Design review of a minibinder against an Alba-like protein

The target is the DNA/RNA-binding protein Alba-like domain-containing protein from Nitrososphaerota.

Target sequence: MELQEVERSENNVDKDSYFVKDESVMTGALDVLTALDASKRVVLLAKGNLIPNAVAIANIVTENMLKGNSKIEDIKLDSVISEEDGQMISNIEIILTKN

Starting binder sequence: MRFSEEHLELMREFVRRARKKFPRIANQLAFIVEGLEGELAEYLKEEGVETEELIQAFFVGWLRIFLRAAARVAREDPEFRKLFEEFLEKIRNN

Here is the predicted structure of the unmutated complex.
Amino acid sequence: MELQEVERSENNVDKDSYFVKDESVMTGALDVLTALDASKRVVLLAKGNLIPNAVAIANIVTENMLKGNSKIEDIKLDSVISEEDGQMISNIEIILTKN
Amino acid sequence: MRFSEEHLELMREFVRRARKKFPRIANQLAFIVEGLEGELAEYLKEEGVETEELIQAFFVGWLRIFLRAAARVAREDPEFRKLFEEFLEKIRNN
């Protein structure tokens, strides 16, 4: 017997998630660094015009702040449909890990 | 490698071509390309990433993220993979 449908839906909200905000990239990068120190793993989640912020944060963390001690584990592109107005919203998930 | 305006234009062209059959994926990739435009070098200098070498490493890292995102899709879709491989060849030759 498979119990995938309900648990998969709830498991898509990862406890290591960092929702990228409309703020300075360096502020986001420092928050992500703090989270990586605590949990060794962060899932950057960004929608639409915040996608460039997510890419910049991931790049600063892995190529500058924690160069040699972190990596981008995975990058997933996705789209969701807003239940409010039915618009398609582009998403990115960037999974970062610290050694 | 050195990131250049030619690399940026190749990324734009790839997005334009991908949009015809893969509009969701192309839109997501377009957001990544938009982050490379205009003000980013000035922004990085304001945030303390000041040397040309660090700025270049950042732009090359940005291209790497774009390539990894597209490659993820290309593993699962042969038609997208064909378009992506053409793009990769152009990137290598510049």

All structures and binding outcomes described here are predicted by computation, and none has been measured.

The first variant makes the mutation W62Y in helix 3 of the starting binder, which has no reliably modelled position on the target, so Trp62 has no contacts to assign. Predicted affinity is essentially unchanged. The binder still finds no definite placement, and the start remains the running best.

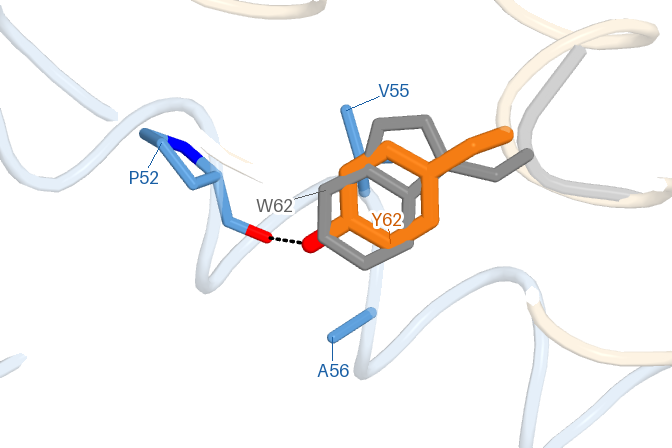
W62Y near target Pro52, Val55 and Ala56, with the old side chain gray, the new one orange and target residues blue. These views use one predicted model apiece and draw its polar contacts as dashes; the text counts only contacts that most of the models share.

F31K puts lysine in helix 2 in place of Phe31, whose partners are likewise unknown. Affinity is expected to stay about the same. The complex remains too uncertain to interpret, and the mutation is dropped.

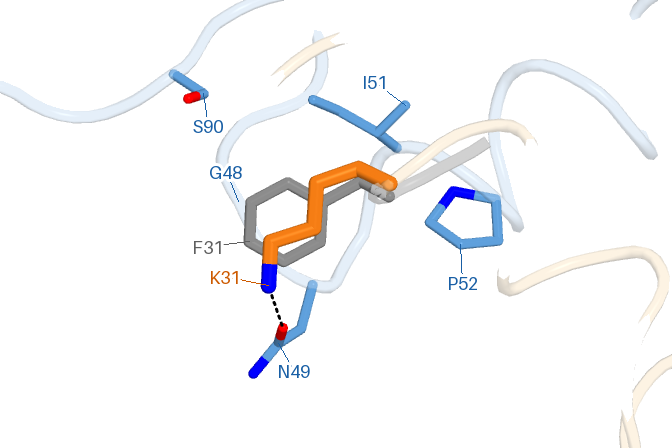
F31K with target Gly48, Asn49, Ile51, Pro52 and Ser90.

The next variant pairs F31Y with E39A, both in helix 2 and neither with established contacts. Together they are expected to enhance affinity greatly, and the variant becomes the running best. The binder now has a defined position, with its Tyr31 against target Gly48, Asn49, Ile51 and Ser90 and its Ala39 grazing target Ala56. Tyrosine may suit this partly polar patch, and alanine may spare the interface a buried charge, but their shares of the gain cannot be separated.

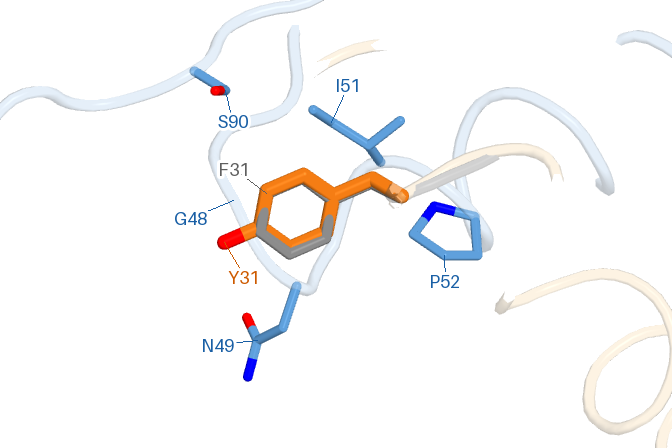
F31Y beside target Gly48, Asn49, Ile51, Pro52 and Ser90.

Y43E replaces a helix 2 tyrosine that lies against target Met26 and Ile60 and hydrogen-bonds to target Asn64. A large reduction in affinity is expected. The glutamate touches only target Val25, while binder Glu42 and Glu46 lose hydrogen bonds to target Val25 and Ser24, respectively. A carboxylate is probably a poor cover for this hydrophobic surface.

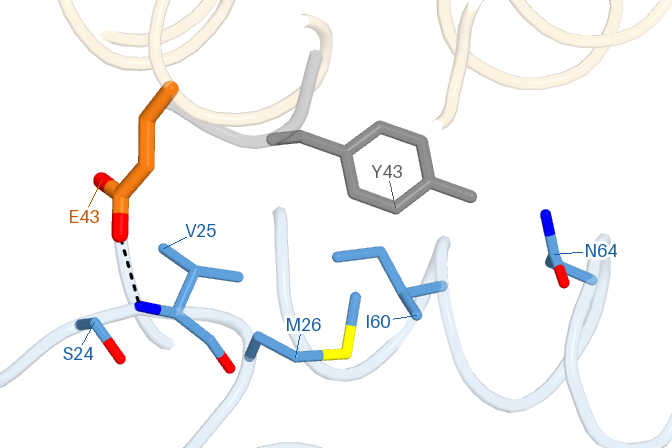
Y43E with target Ser24, Val25, Met26, Ile60 and Asn64.

Y31T removes the binder ring that rests on target Gly48, Asn49, Ile51 and Ser90. This is expected to reduce affinity sharply. Threonine reaches only target Ile51 and Pro52, and binder Asn27 loses its hydrogen bond to target Ser90. The short side chain seems unable to span the target's loop and strand as tyrosine does.

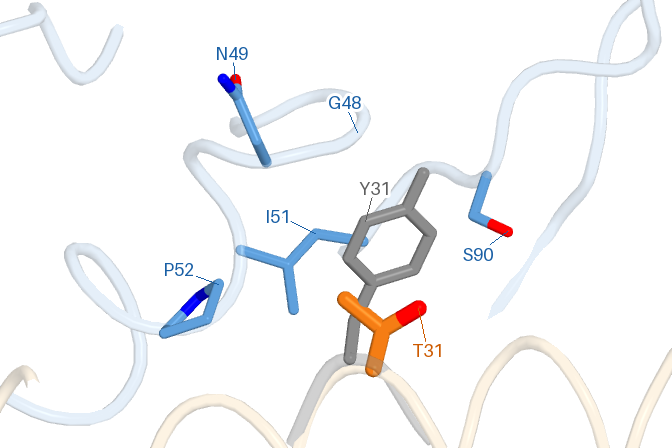
Y31T near target Gly48, Asn49, Ile51, Pro52 and Ser90.

In helix 3, G61N adds a side chain where glycine only brushes target Asn59 and Glu63. The mutation is expected to reduce affinity. Asparagine packs against both residues and hydrogen-bonds to the first, so the contacts, which look improved, do not explain the loss.

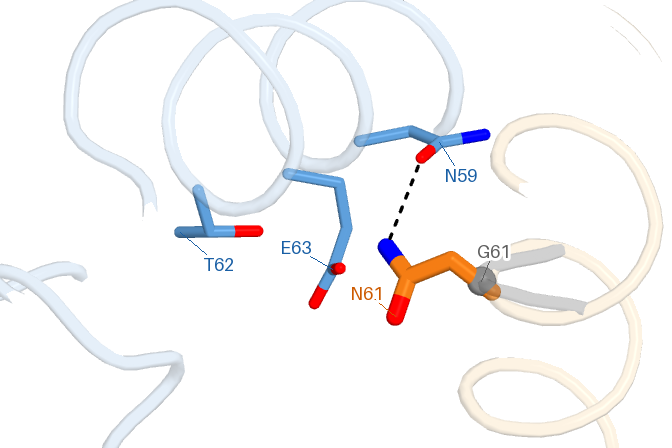
G61N with target Asn59, Thr62 and Glu63.

Y43I puts a branched hydrophobe in place of the tyrosine that meets target Met26, Ile60 and Asn64. Expected affinity is greatly reduced. Isoleucine touches target Val25 and Ile60 but misses Met26 and makes no bond to Asn64. Hydrophobicity alone appears insufficient without the ring's reach or its hydroxyl.

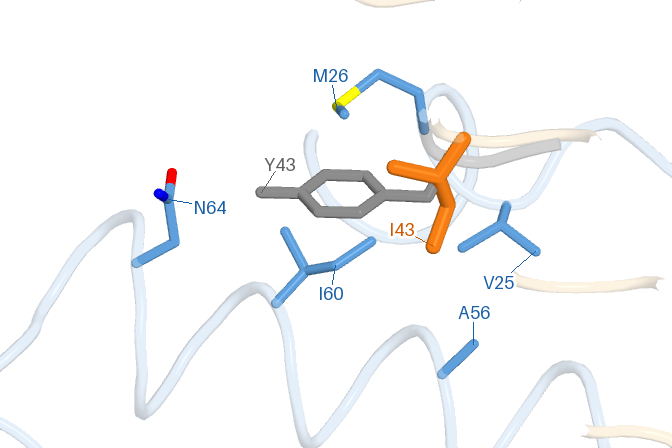
Y43I beside target Val25, Met26, Ala56, Ile60 and Asn64.

E47R and I65L come together. Glu47 in helix 2 skims target Met26 and Asn64, while Ile65 in helix 3 sits among target Val55, Asn59, Ile72 and Ile75. The pair is expected to reduce affinity severely. The binder can no longer be placed with confidence, and the charge reversal, the altered branching or both could be responsible.

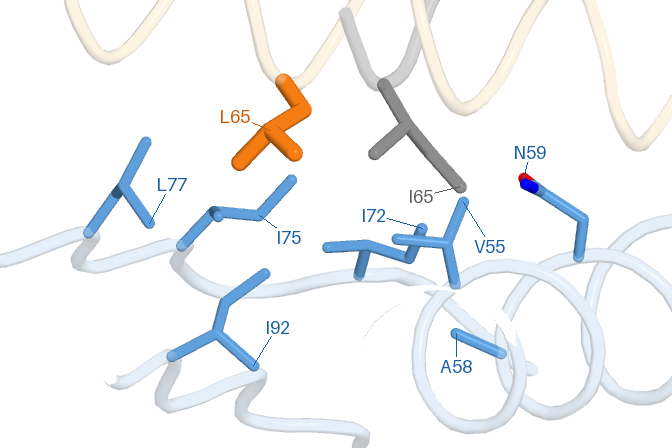
I65L among target Val55, Ala58, Asn59, Ile72 and Ile75.

E42Y exchanges a helix 2 glutamate that touches target Ser24 and Val25 and hydrogen-bonds to the latter's backbone. The prediction is a steep reduction in affinity. Tyrosine keeps both neighbours but loses the bond, and binder Glu46 and Ile65 slip off target Met26 and Asn59, respectively. The carboxylate probably provides an anchor that bulk cannot replace.

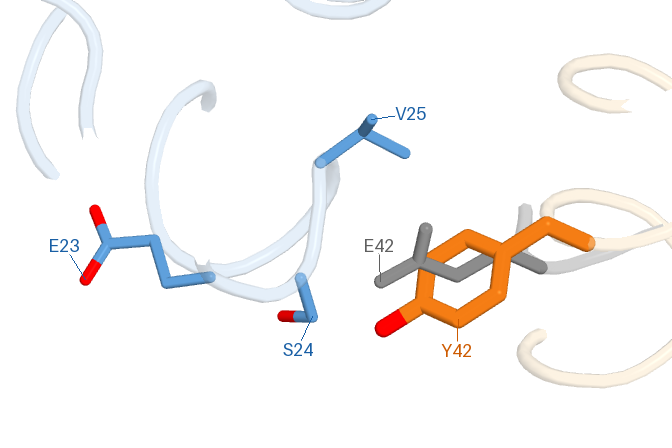
E42Y with target Glu23, Ser24 and Val25.

Q28P changes a helix 2 glutamine that lies on target Leu77 and Asp78 and hydrogen-bonds to the target's Asp78 backbone and Ser79. It is expected to enhance affinity greatly, and joins F31Y and E39A in the running best. Proline gives up those bonds and rests on target Leu77 and Ser90. Although some contacts elsewhere go, the backbone of binder Arg24 now bonds to target Ser79, and binder Ile25 and Ile65 gain target Leu77 and Ala58, respectively. The compact, rigid ring may seat the helix better against the target's strands.

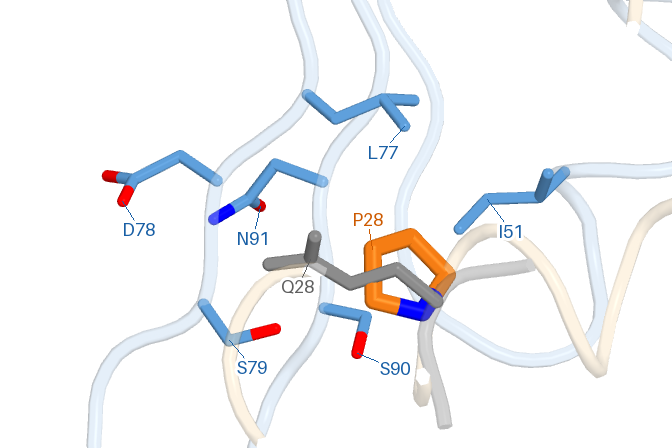
Q28P near target Leu77, Asp78, Ser79 and Ser90.

P28F and R68Y replace that proline, on target Leu77 and Ser90, and a helix 3 arginine that lies along target Ile72 and Ile75 and bonds to the former's backbone. The combination is expected to reduce affinity substantially. Phenylalanine reaches target Ile51, Leu77 and Ile92, and tyrosine bonds to target Asp74 and the Glu73 backbone, but binder Arg24 loses its bond to target Ser79. Either ring may displace the binder.

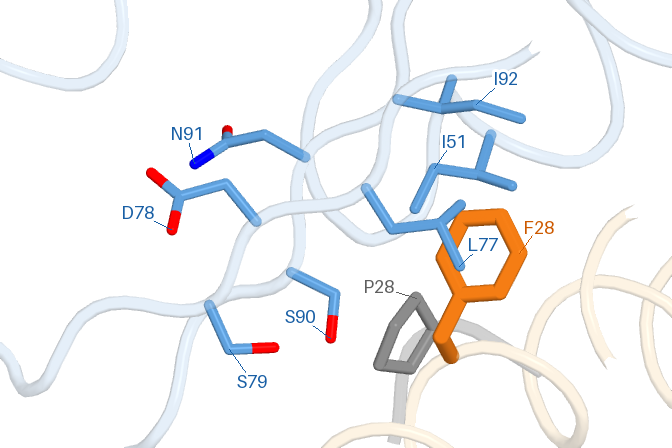
P28F with target Ile51, Leu77, Ser79, Ser90 and Ile92.

I25L with P28T alters two helix 2 residues that share target Leu77, the proline also touching target Ser90. Reduced affinity is expected. That packing survives, and threonine adds hydrogen bonds to target Ser79, Ser90 and the Asp78 backbone. The contacts offer no clear cause, though losing proline's rigidity could matter.

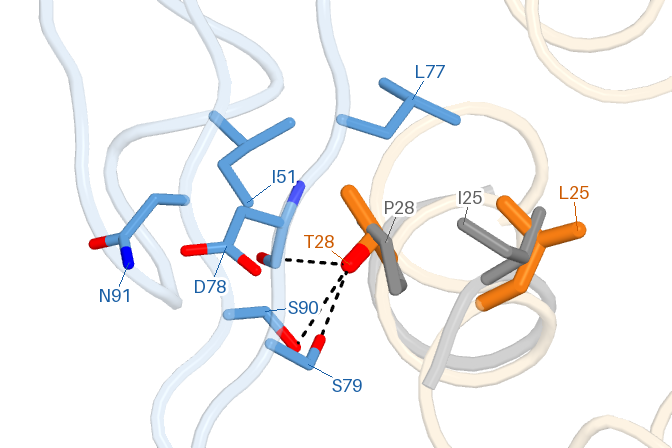
P28T and I25L beside target Leu77, Asp78, Ser79 and Ser90.

Another variant combines P28T, over target Leu77 and Ser90, with I65A, which trims the side chain nestled among target Val55, Ala58, Asn59, Ile72 and Ile75. This is expected to reduce affinity. Threonine forms the same bonds as before, while alanine scarcely reaches target Val55, Ile72 and Ile75. Lost hydrophobic packing is a plausible cost, but neither mutation is tested alone.

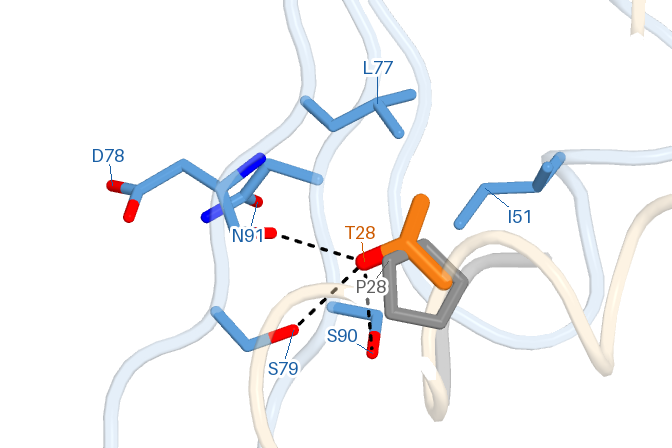
P28T with target Leu77, Asp78, Ser79 and Ser90.

Y43F removes the hydroxyl from the tyrosine on target Met26, Ile60 and Asn64, while A69K replaces a helix 3 alanine on target Ile75 and Leu77. Predicted affinity is much reduced. Phenylalanine keeps the packing but loses the bond to target Asn64, lysine retains only target Leu77, and binder Glu42 lets go of target Val25. The missing hydroxyl and a charge on a hydrophobic patch are both possible causes.

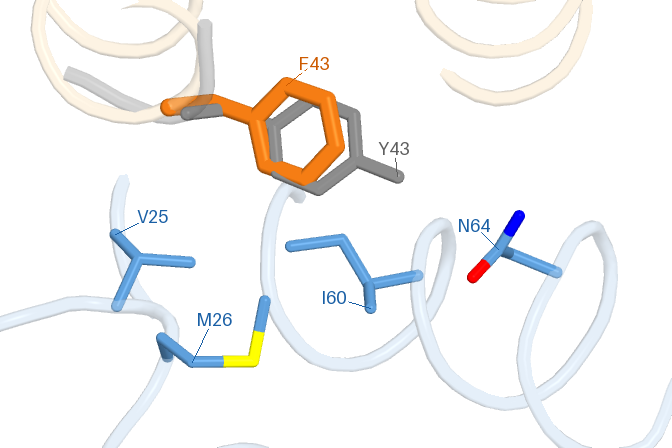
Y43F near target Val25, Met26, Ile60 and Asn64.

I25V shortens the binder isoleucine that leans on target Leu77. Little change in affinity is expected, and the running best stands. Valine makes only glancing contact with that leucine, suggesting that close packing from this position is dispensable.

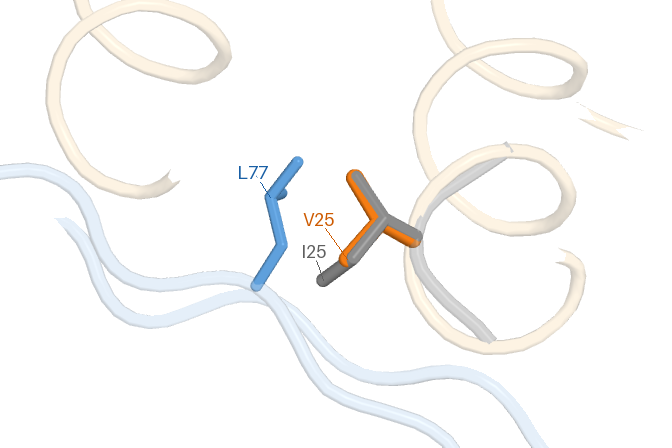
I25V with target Leu77.

L54F enlarges a helix 3 leucine that just reaches target Asn64. Expected affinity holds about level, and the mutation is not kept. Binder Glu47 gains contact with target Met26, but the new ring still only brushes target Asn64, probably because it lies at the rim of the interface.

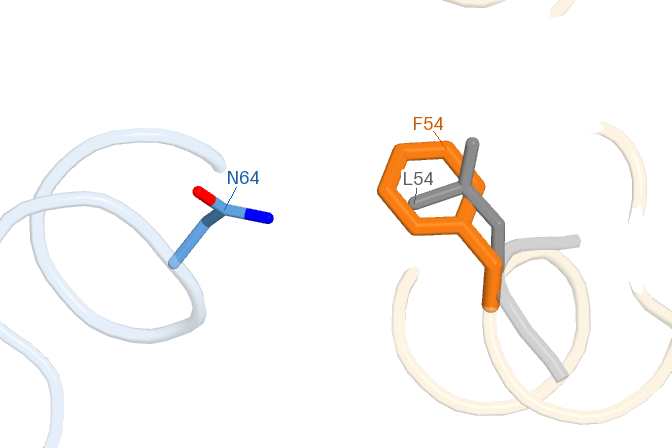
L54F beside target Asn64.

L54I changes the same leucine near target Asn64, alongside R72I in helix 3, where arginine forms a salt bridge with target Asp74 but sits near the like charge of target Lys76. The pair is expected to leave affinity much as it is, and is not carried forward. Binder Ile54 has no lasting contact, while binder Ile72 meets target Ile75, which binder Ile65 gives up. Removing an attraction and a repulsion together may roughly cancel.

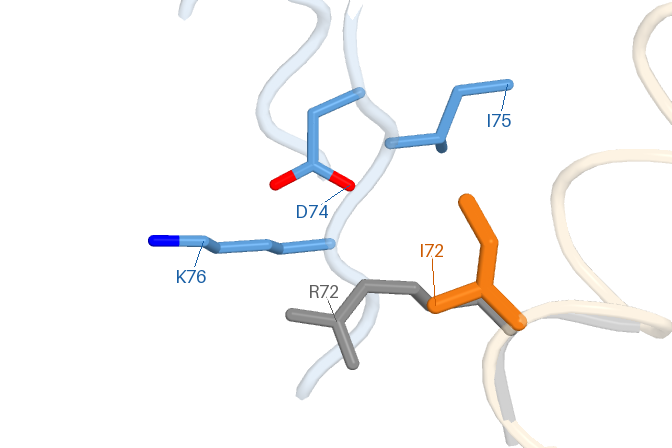
R72I with target Asp74, Ile75 and Lys76.

E46V replaces a helix 2 glutamate that rests on target Met26 and hydrogen-bonds to its backbone and to target Ser24. No appreciable shift in affinity is predicted, so glutamate stays. Valine loses both bonds but keeps the packing, which suggests that these bonds bring little net benefit.

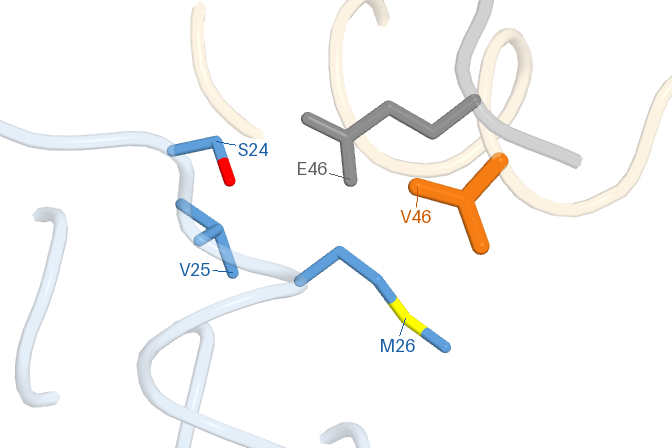
E46V near target Ser24, Val25 and Met26.

A69M lengthens the binder alanine facing target Ile75 and Leu77. It is expected to reduce affinity. Methionine additionally reaches target Ile92 and Ile94, but binder Ile65 loses its packing with target Ile75, as does binder Arg72 with target Asp74. Despite gains elsewhere, the larger side chain may crowd its helix 3 neighbours out of place.

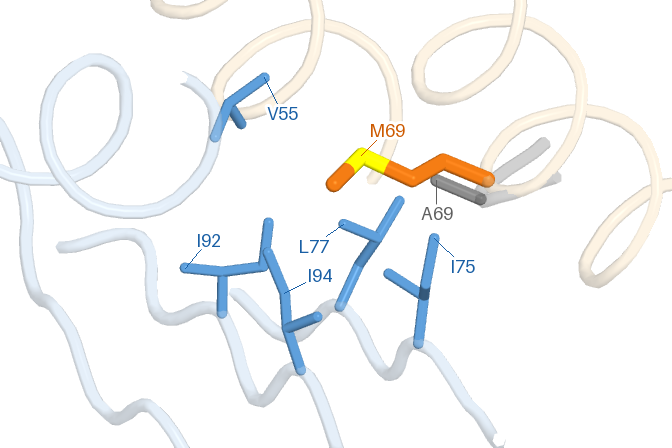
A69M with target Val55, Ile75, Leu77, Ile92 and Ile94.

The best design overall carries Q28P, F31Y and E39A. Its interface is confidently modelled, and its expected affinity is greatly enhanced over the start.

Final binder sequence: MRFSEEHLELMREFVRRARKKFPRIANPLAYIVEGLEGALAEYLKEEGVETEELIQAFFVGWLRIFLRAAARVAREDPEFRKLFEEFLEKIRNN

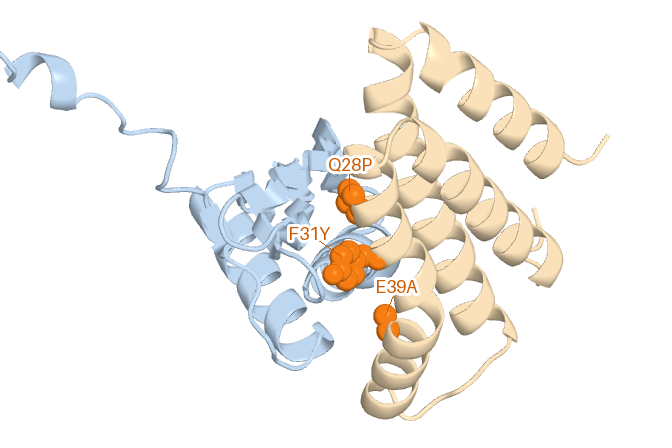
The final complex, with the target pale blue, the binder pale orange and side chains that differ from the start as orange spheres.

The predictions favor a binder that lays helices 2 and 3 across this target's hydrophobic patches. On helix 2, they favor compact Pro28 against target Leu77 and Ser90, aromatic Tyr31 across the target's Gly48 to Ile51 stretch, acidic Glu42 at the target's Val25 backbone, and Tyr43 covering target Met26 and Ile60 while bonding to Asn64. Binder Ala39 belongs to this arrangement, though its own contribution is unknown. On helix 3, they favor keeping Gly61 and Ala69 small and, on evidence from paired mutations only, keeping branched Ile65 between the target's helix and strand.

Binder positions 25, 46, 54 and 72 appear more tolerant. The changes to avoid are shrinking the tyrosines at binder positions 31 and 43, trading Glu42 for an aromatic ring, and adding bulk at 61 or 69. Extra hydrogen bonds or contacts do not by themselves bring higher predicted affinity here, so each mutation is best judged together with what its neighbours keep or lose.